Designing a minibinder against ribosomal RNA small subunit methyltransferase E

The surface that the binder covered, on ribosomal RNA small subunit methyltransferase E, centred on a short helical stretch carrying proline, valine, lysine and isoleucine, with acidic loops alongside. The binder was a helical miniprotein of 84 residues. Every structure and outcome here came from computer prediction, and none from the bench.

Target sequence: MQLFYAPAIDKEQSTFTFDKDESKHIIRVLRKKEGDILFVTNGRGTLFETRISLASDRSCLTDIVGYTDKEQTPFRLHLAVAPTKMNERYEWFLEKATEIGIHEITPIICDHSERKVVKTERFEKIIQSAMKQSLQLHLPQLNEPITLKEFLKQDHQGALYIAHCEDDQTKELLKNKIQPQENYLLLVGPEGDFSPVEIKIALEKGFKPVSLGHTRLRTETAALVACHSFVFANE

Starting binder: MRFLAQPTPDEEAELRALYDAVRAGDITGEAVERAVRRMMERRGLDPDDRRLSWRAQAILVDRLFAPKNDEDFERFLEALRAAQ

Here is the predicted structure of the unmutated complex.
């Protein structure tokens, strides 16, 4: 099954027209014709069944013949993850986290971040591609980059965690603290870890310190392990 | 806490500036790290020892956030002056 993504497709309309690039691909590359079925998601949990009524390589017109909604999971997973020095590592994380089913991602700029400026245009494309390839119906929300200091000023609700590598006698393994069916927010720091000031402010804001395992992990690996731990706890 | 013991007048001024930054919500990890580096160097401690430096920074941060008012902070400074 091939899944198309169109954020503007609407349950209240009877027709949907693909844009020029998608239309060219559908007609010229996929060689679809009138009467063929195309599956489209709005990225908000709805799968639309469409039937081609006009096989135009410039403006492929379809009739919306039905739709189904996928129920939202009883939990929401938000990871706030510091950008890695090399974009490839962060992009790998975005791709795999999307396949696993993450709901929200925020790039957080930390005291020890190697890069202080991050562009997200490519990240959006990676997330969309990963959603389609994994046949997911929900597009993860990718927030604009923000400093951790400013992020911590916002009101955050749910189960709040901070993963850091330095010695802390009260740290517990994340997997042992997760309660199912909650909204989760986990902070994952850069390669140089969070600073003591950042940790202190997060703790005062209600974030609980956690460990992701008994070995030191690279940022992108730690983020993915955390992502899996939350999903596994809700199976 | 040896890196904080018996601060010089310059160190006290820096501690007060850091405390003021905490109260204003302007504290940064960089400012704490610089202060800890100077205080460690004066006492012959190696500021490039990452575990020691991190622990020293964590201790200082805890002490800067603990006072509830300026009088609590002054009591903290008095305790440092008396420290061995």
């Amino acid at each position: 099954m091939q899944l198309f993504y169109a954020p503007a497709i609407d349950k209240e309309q009877s027709t949907f027209t693909f844009d020029k690039d998608e239309s060219k691909h559908i007609i010229r590359v996929l060689r679809k014709k009138e009467g063929d079925i195309l599956f489209v998601t709005n990225g908000r949990g709805t799968l639309f069944e469409t039937r081609i009524s006009l096989a135009s390589d410039r403006s492929c017109l379809t009739d919306i013949v039905g739709y189904t909604d996928k129920e939202q999971t009883p939990f929401r997973l938000h990871l706030a993850v510091a950008p890695t020095k090399m974009n490839e590592r962060y992009e790998w994380f975005l791709e795999k986290a999307t396949e696993i089913g993450i709901h929200e991602i925020t790039p957080i700029i930390c005291d020890h971040s190697e890069r202080k400026v991050v562009k997200t245009e490519r990240f959006e494309k990676i997330i969309q591609s990963a959603m389609k390839q994994s046949l997911q119906l929900h597009l993860p929300q990718l927030n604009e980059p923000i400093t951790l200091k400013e992020f911590l000023k916002q009101d955050h609700q749910g189960a709040l965690y901070i993963a850091h590598c330095e010695d802390d006698q009260t740290k517990e393994l994340l997997k042992n603290k997760i309660q199912p069916q909650e909204n989760y927010l986990l902070l994952v720091g850069p390669e140089g870890d969070f600073s003591p000031v950042e940790i202190k402010i997060a703790l005062e804001k209600g974030f609980k310190p956690v460990s992701l395992g008994h070995t030191r992990l690279r940022t992108e690996t730690a983020a993915l392990v955390a992502c899996h731990s939350f999903v596994f706890a809700n199976e | 806490m040896r890196f904080l013991a018996q601060p010089t007048p310059d160190e006290e001024a820096e501690l007060r500036a850091l405390y003021d930054a905490v109260r204003a919500g302007d504290i940064t990890g960089e400012a704490v790290e610089r202060a800890v580096r100077r205080m460690m160097e004066r006492r012959g401690l190696d500021p490039d020892d990452r575990r020691l430096s991190w622990r020293a920074q964590a201790i200082l941060v805890d002490r800067l956030f603990a006072p509830k008012n300026d009088e609590d902070f002054e009591r903290f400074l008095e305790a440092l002056r008396a420290a061995q």

At the start, the binder's third helix lay across the target's P196, V197, K200 and I201, and its D62 formed a salt bridge with K200. Its second helix and the preceding loop reached the target's V197, D111 and K149. Each step made one or more substitutions in the running best. Throughout, residues numbered above 100 belong to the target, and the others to the binder.

Step 1. W54R replaced a tryptophan in the third helix that rested against the target's E166 and P196. The variant's predicted affinity rose far above that of the start, and it became the running best. Arginine kept the P196 contact, formed a salt bridge with D193 and hydrogen-bonded to the backbone of F194. A long, positively charged side chain apparently suited this acidic loop region.

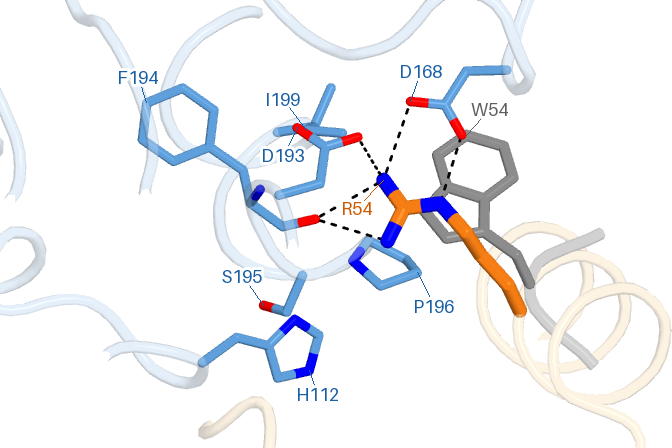
W54R, with the old side chain in gray, the new one in orange and target residues, including D193, F194 and P196, in blue. These views use one predicted model apiece and draw its polar contacts as dashes; only those that persist from model to model count as bonds in the text.

Step 2. G29H added a side chain in the second helix, where glycine only grazed the target's D111, S195 and V197. Predicted binding was much weaker, and the glycine stayed. The variant had no reliable docked position. Glycine lets a backbone come very close to its partner, so there may have been no room for a ring.

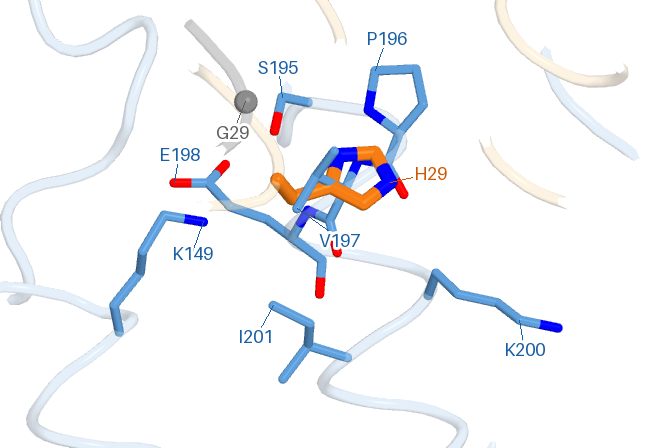
G29H overlaid on the earlier design's pose, near the target's S195, P196 and V197.

Step 3. F65Y added a hydroxyl to a third-helix phenylalanine that lay against the target's K200, I201 and E204. The modelled grip was looser than before, so phenylalanine was retained. Tyrosine touched only K200. Its polar tip may have fitted poorly beside the hydrocarbon of I201, shifting the ring away.

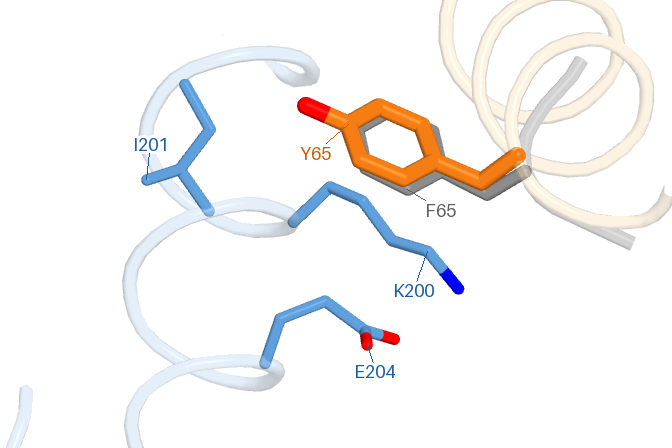
F65Y beside the target's K200, I201 and E204.

Step 4. A58H enlarged an alanine, one helical turn from R54, that just brushed the target's P196. The computed interaction was strengthened, and H58 joined the running best. Histidine pressed against P196 and E166 and hydrogen-bonded to the latter, while the binder's G25 recovered a backbone hydrogen bond to K149 seen at the start. The ring probably filled spare space and gave the glutamate a polar partner.

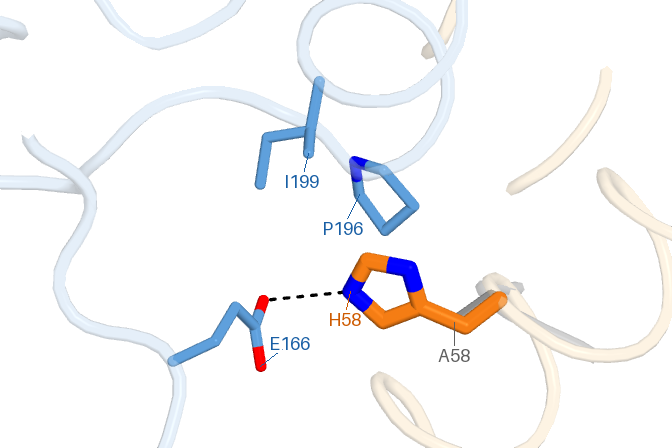
A58H with the target's E166, P196 and I199.

Step 5. A56I changed a third-helix alanine that had no lasting contact with the target. In the prediction, the variant looked like neither a better nor a worse binder, and the running best stood. Isoleucine made no lasting contact either, presumably because this position lay off the binding face.

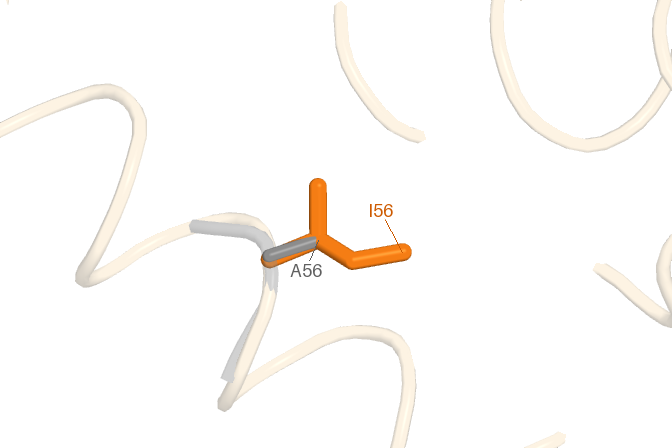
A56I, with no target residue near enough to be drawn.

Step 6. E33T shortened a second-helix glutamate that hydrogen-bonded to the target's H112. The variant's affinity probably sank below the running best, by the prediction, and E33 was kept. Threonine had no steady contact with the target. Although it can form hydrogen bonds, it was likely too short to reach the histidine.

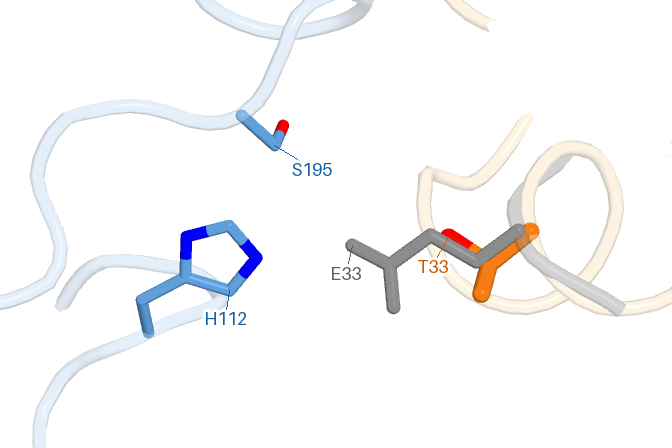
E33T near the target's H112 and S195.

Step 7. R54W restored the original tryptophan, now alongside H58. The arginine it replaced had salt bridges to the target's E166 and D193, a hydrogen bond to the F194 backbone and contact with P196. Binding was predicted to be weaker, and arginine stayed. Tryptophan lay against S195, P196 and I199, but that packing apparently could not make up for the lost polar bonds.

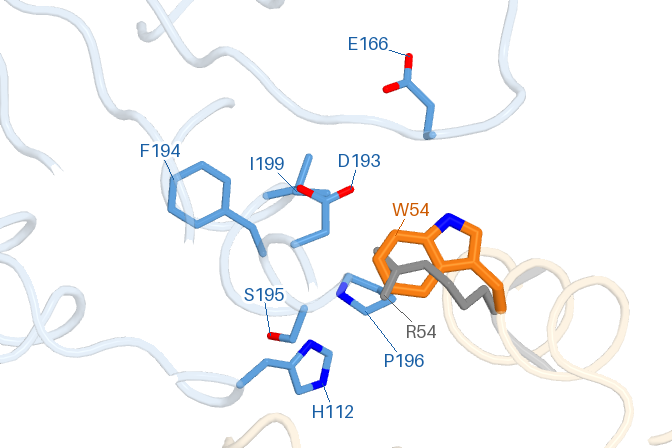
R54W among the target's E166, D193, F194, S195, P196 and I199.

Step 8. D26Y, R50Q, R54Y and H58M came together. The binder's loop residue D26 and third-helix R50 had only skimmed the target's K149 and G192, respectively, while R54 and H58 held the region around E166, D193 and P196. The predicted grip was far looser, and all four were dropped. No dependable pose emerged. Removing both partners of E166 was a plausible cause, but no single substitution could be blamed.

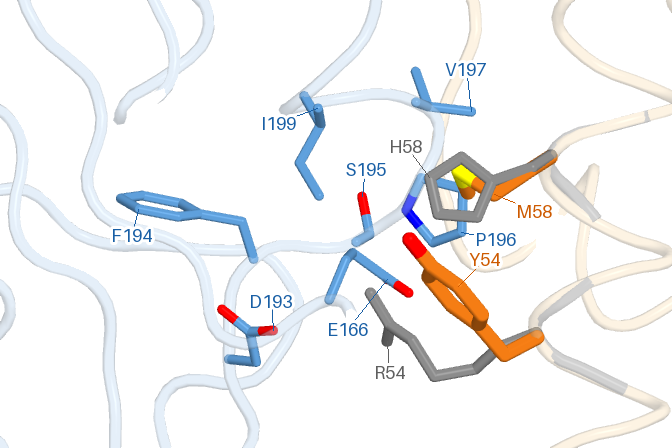
R54Y and H58M overlaid on the earlier design's pose, near the target's E166, D193 and P196.

Step 9. G29Y put tyrosine in place of the glycine, whose backbone in the running best hydrogen-bonded to the target's D111. The modelled interaction was greatly weakened, and the variant was set aside. As with histidine here, the binder could not be placed with confidence, again suggesting too little space for a ring.

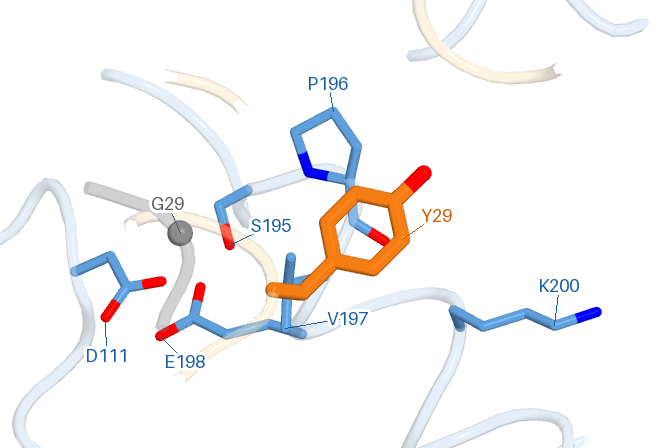
G29Y overlaid on the earlier design's pose, near the target's D111, S195 and V197.

Step 10. G25A, G29I, R51K and F65M were combined. The two glycines had made backbone hydrogen bonds to the target's K149 and D111, respectively. In the third helix, R51 had formed a salt bridge with D167, and F65 had leaned on K200 and I201. The variant looked like a much worse binder in the prediction, and none of the four was kept. Its placement was uncertain. Crowding at position 29 would fit the earlier results, though the other substitutions may have contributed.

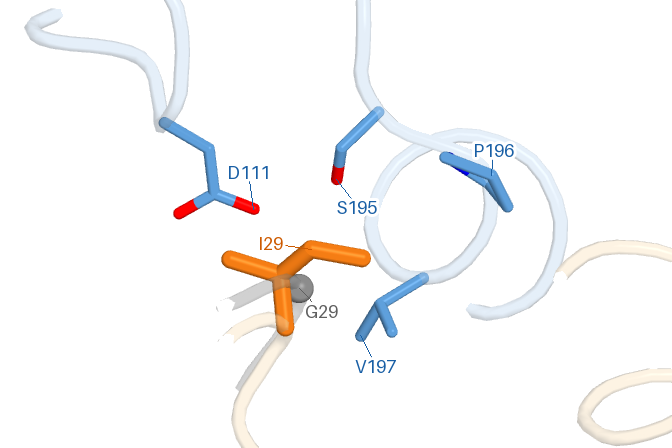
G29I with the target's D111, S195, P196 and V197.

Step 11. F65Y returned, this time with H58 present and the phenylalanine resting on the target's K200 and I201. Predicted affinity fell below the running best, which kept F65. Once more tyrosine touched only K200, supporting the idea that the hydroxyl cost the ring its nonpolar contact with I201.

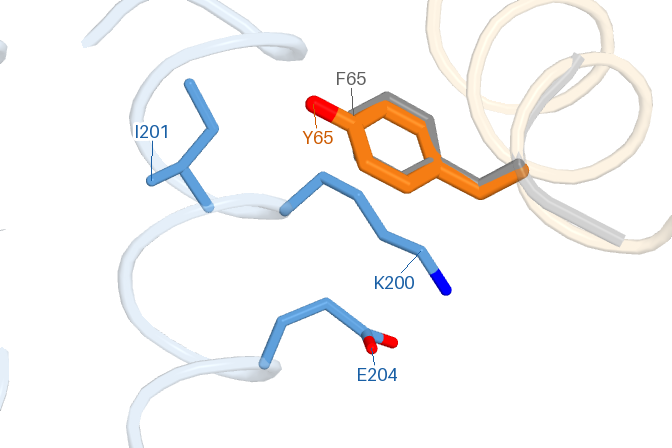
F65Y next to the target's K200, I201 and E204.

Step 12. Q57E put a negative charge on a third-helix glutamine that sat against the target's P196. Computed binding was weaker, and glutamine remained. Glutamate still touched P196, so the contacts did not explain the loss. One possibility was repulsion from the acidic residues on this part of the target.

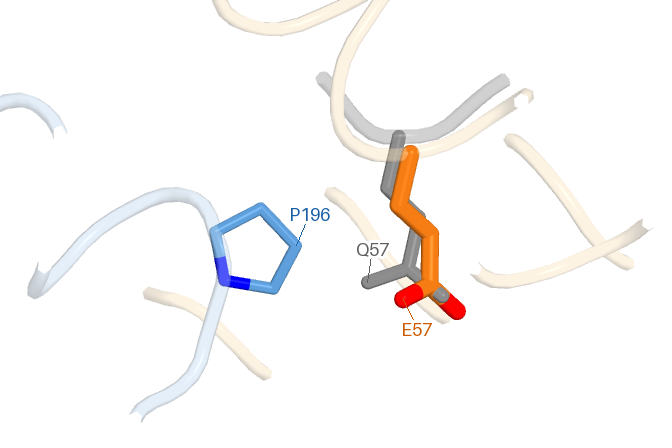
Q57E beside the target's P196.

Step 13. R54Y was now tried alone, replacing the arginine that engaged the target's E166, D193, F194 and P196. The grip was predicted to be much looser, and R54 was retained. Tyrosine lay against E166 and P196 and even kept a hydrogen bond to the F194 backbone, but both salt bridges were gone. That pointed to the importance of charge, though the contacts left unclear why the loss was larger than with tryptophan.

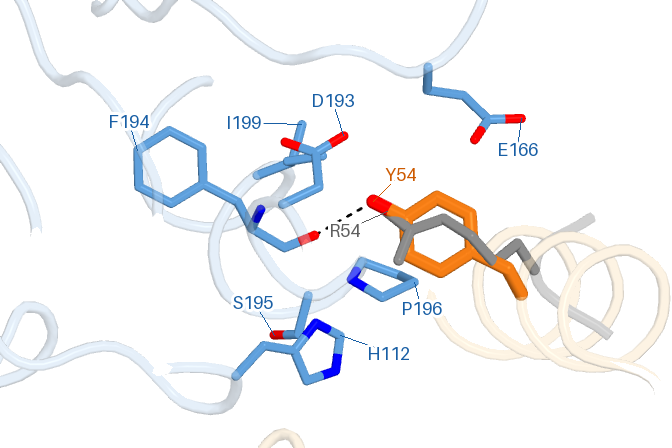
R54Y among the target's E166, D193, F194 and P196.

Step 14. G25Y, I27W, G29Y and E33Q altered the binder's loop and second helix. The original residues had contacted the target's K149, V197, D111 and H112, in that order. The predicted interaction was severely weakened, and the set was discarded. No credible bound arrangement was found. G29Y alone had done similar damage, so little could be learned about the other three.

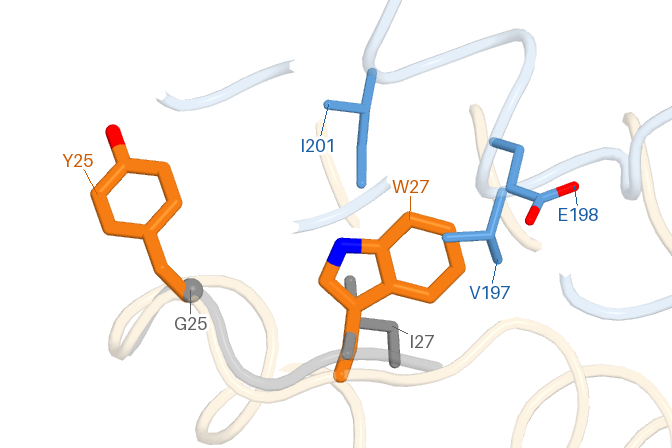
G25Y and I27W overlaid on the earlier design's pose, near the target's V197, E198 and I201.

Step 15. D10E in the first helix, A35F in the second, and S53T and A56I in the third replaced residues with no persistent target contact. The variant looked like a better binder in the prediction, and all four entered the running best. None of the new residues touched the target steadily, so contacts offered no explanation. An effect on the binder's own fold was conceivable. A56I alone had made no clear difference, and no one substitution could be credited.

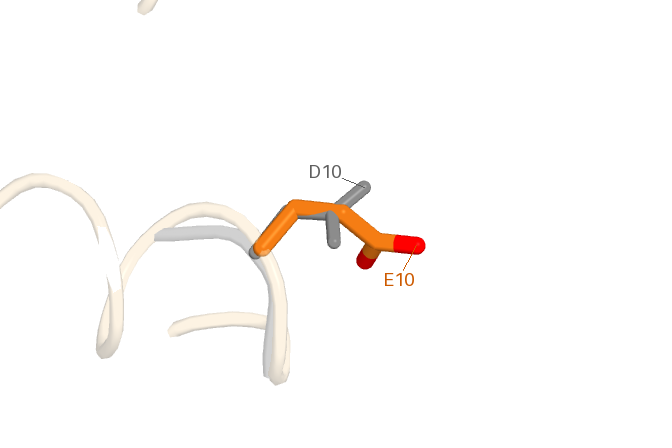
D10E, with no target residue within drawing range.

Step 16. R54V put a short, branched side chain in place of the arginine, which still contacted the target's P196, bonded to the F194 backbone and paired with E166 and D193. The variant's expected affinity dropped below the running best, and arginine stayed. Valine touched only E166, seemingly lacking both the reach and the charge for this site.

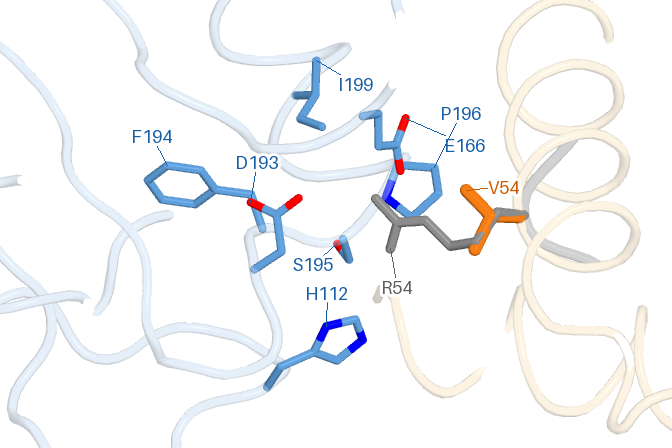
R54V with the target's E166, D193, F194 and P196.

Step 17. F65Q exchanged the ring lying on the target's K200 and I201 for a polar amide. Modelled binding was far weaker, and F65 was kept. The variant found no convincing pose. Together with the milder losses from tyrosine, this suggested that the position needed a broad, nonpolar surface.

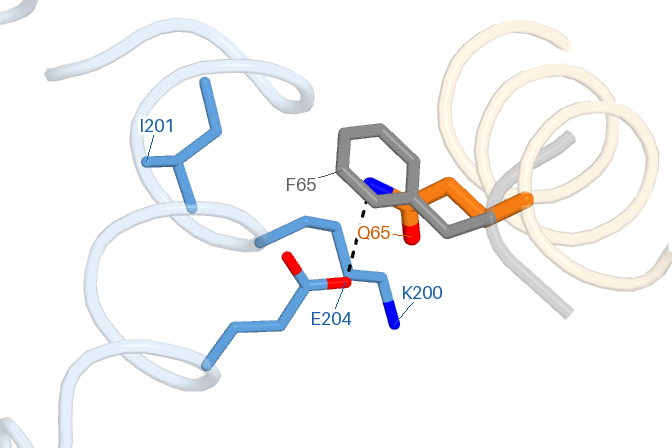
F65Q near the target's K200, I201 and E204.

Step 18. R54W was repeated in the updated running best, again removing the arginine's links to the target's E166, D193 and F194 and its contact with P196. The computed grip was looser than before, and the substitution was not kept. Tryptophan rested on E166, S195 and P196, while the binder's H58 lost both its hydrogen bond and its packing with E166. The bulky ring may have disturbed its neighbour as well as giving up the salt bridges.

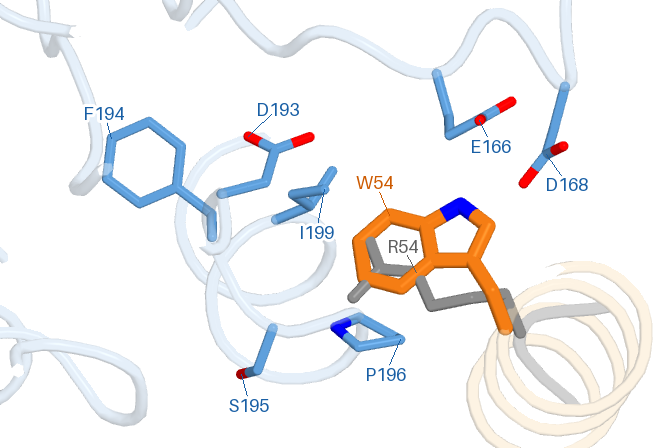
R54W with the target's E166, D193, S195 and P196.

The best design overall came from step 15 and carried D10E, A35F, S53T, W54R, A56I and A58H. It was predicted to bind far better than the start, with a confidently modelled interface.

Final binder: MRFLAQPTPEEEAELRALYDAVRAGDITGEAVERFVRRMMERRGLDPDDRRLTRRIQHILVDRLFAPKNDEDFERFLEALRAAQ

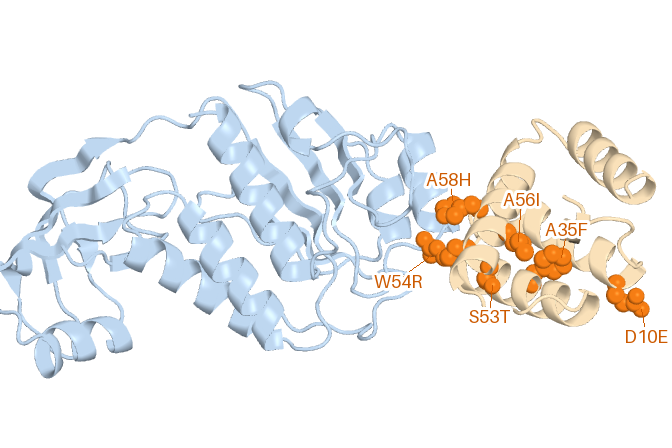
The whole final complex, with the target in pale blue, the binder in pale orange and the side chains that differ from the start as orange spheres.

On the acidic side of this target, the predictions favored a long, positive side chain at binder position 54. Arginine there paired with E166 and D193 and bonded to the F194 backbone, and tryptophan, tyrosine and valine all fell short of it. They also favored histidine over alanine at 58, against E166 and P196, and neutral glutamine over glutamate at 57.

Along the target's helix, they favored phenylalanine at 65, on K200 and I201, over the more polar tyrosine and glutamine. The binder's I27, V32 and V61 covered V197, and D62 paired with K200, although none of these was tested alone. At the other edge, the predictions favored a glutamate at 33 to reach H112, and glycine at 29 with its backbone close to D111. The backbone at 25 and 26 bonded to K149. The changes they most consistently argued against were adding bulk at 29, removing the charge at 54 and adding polarity at 65.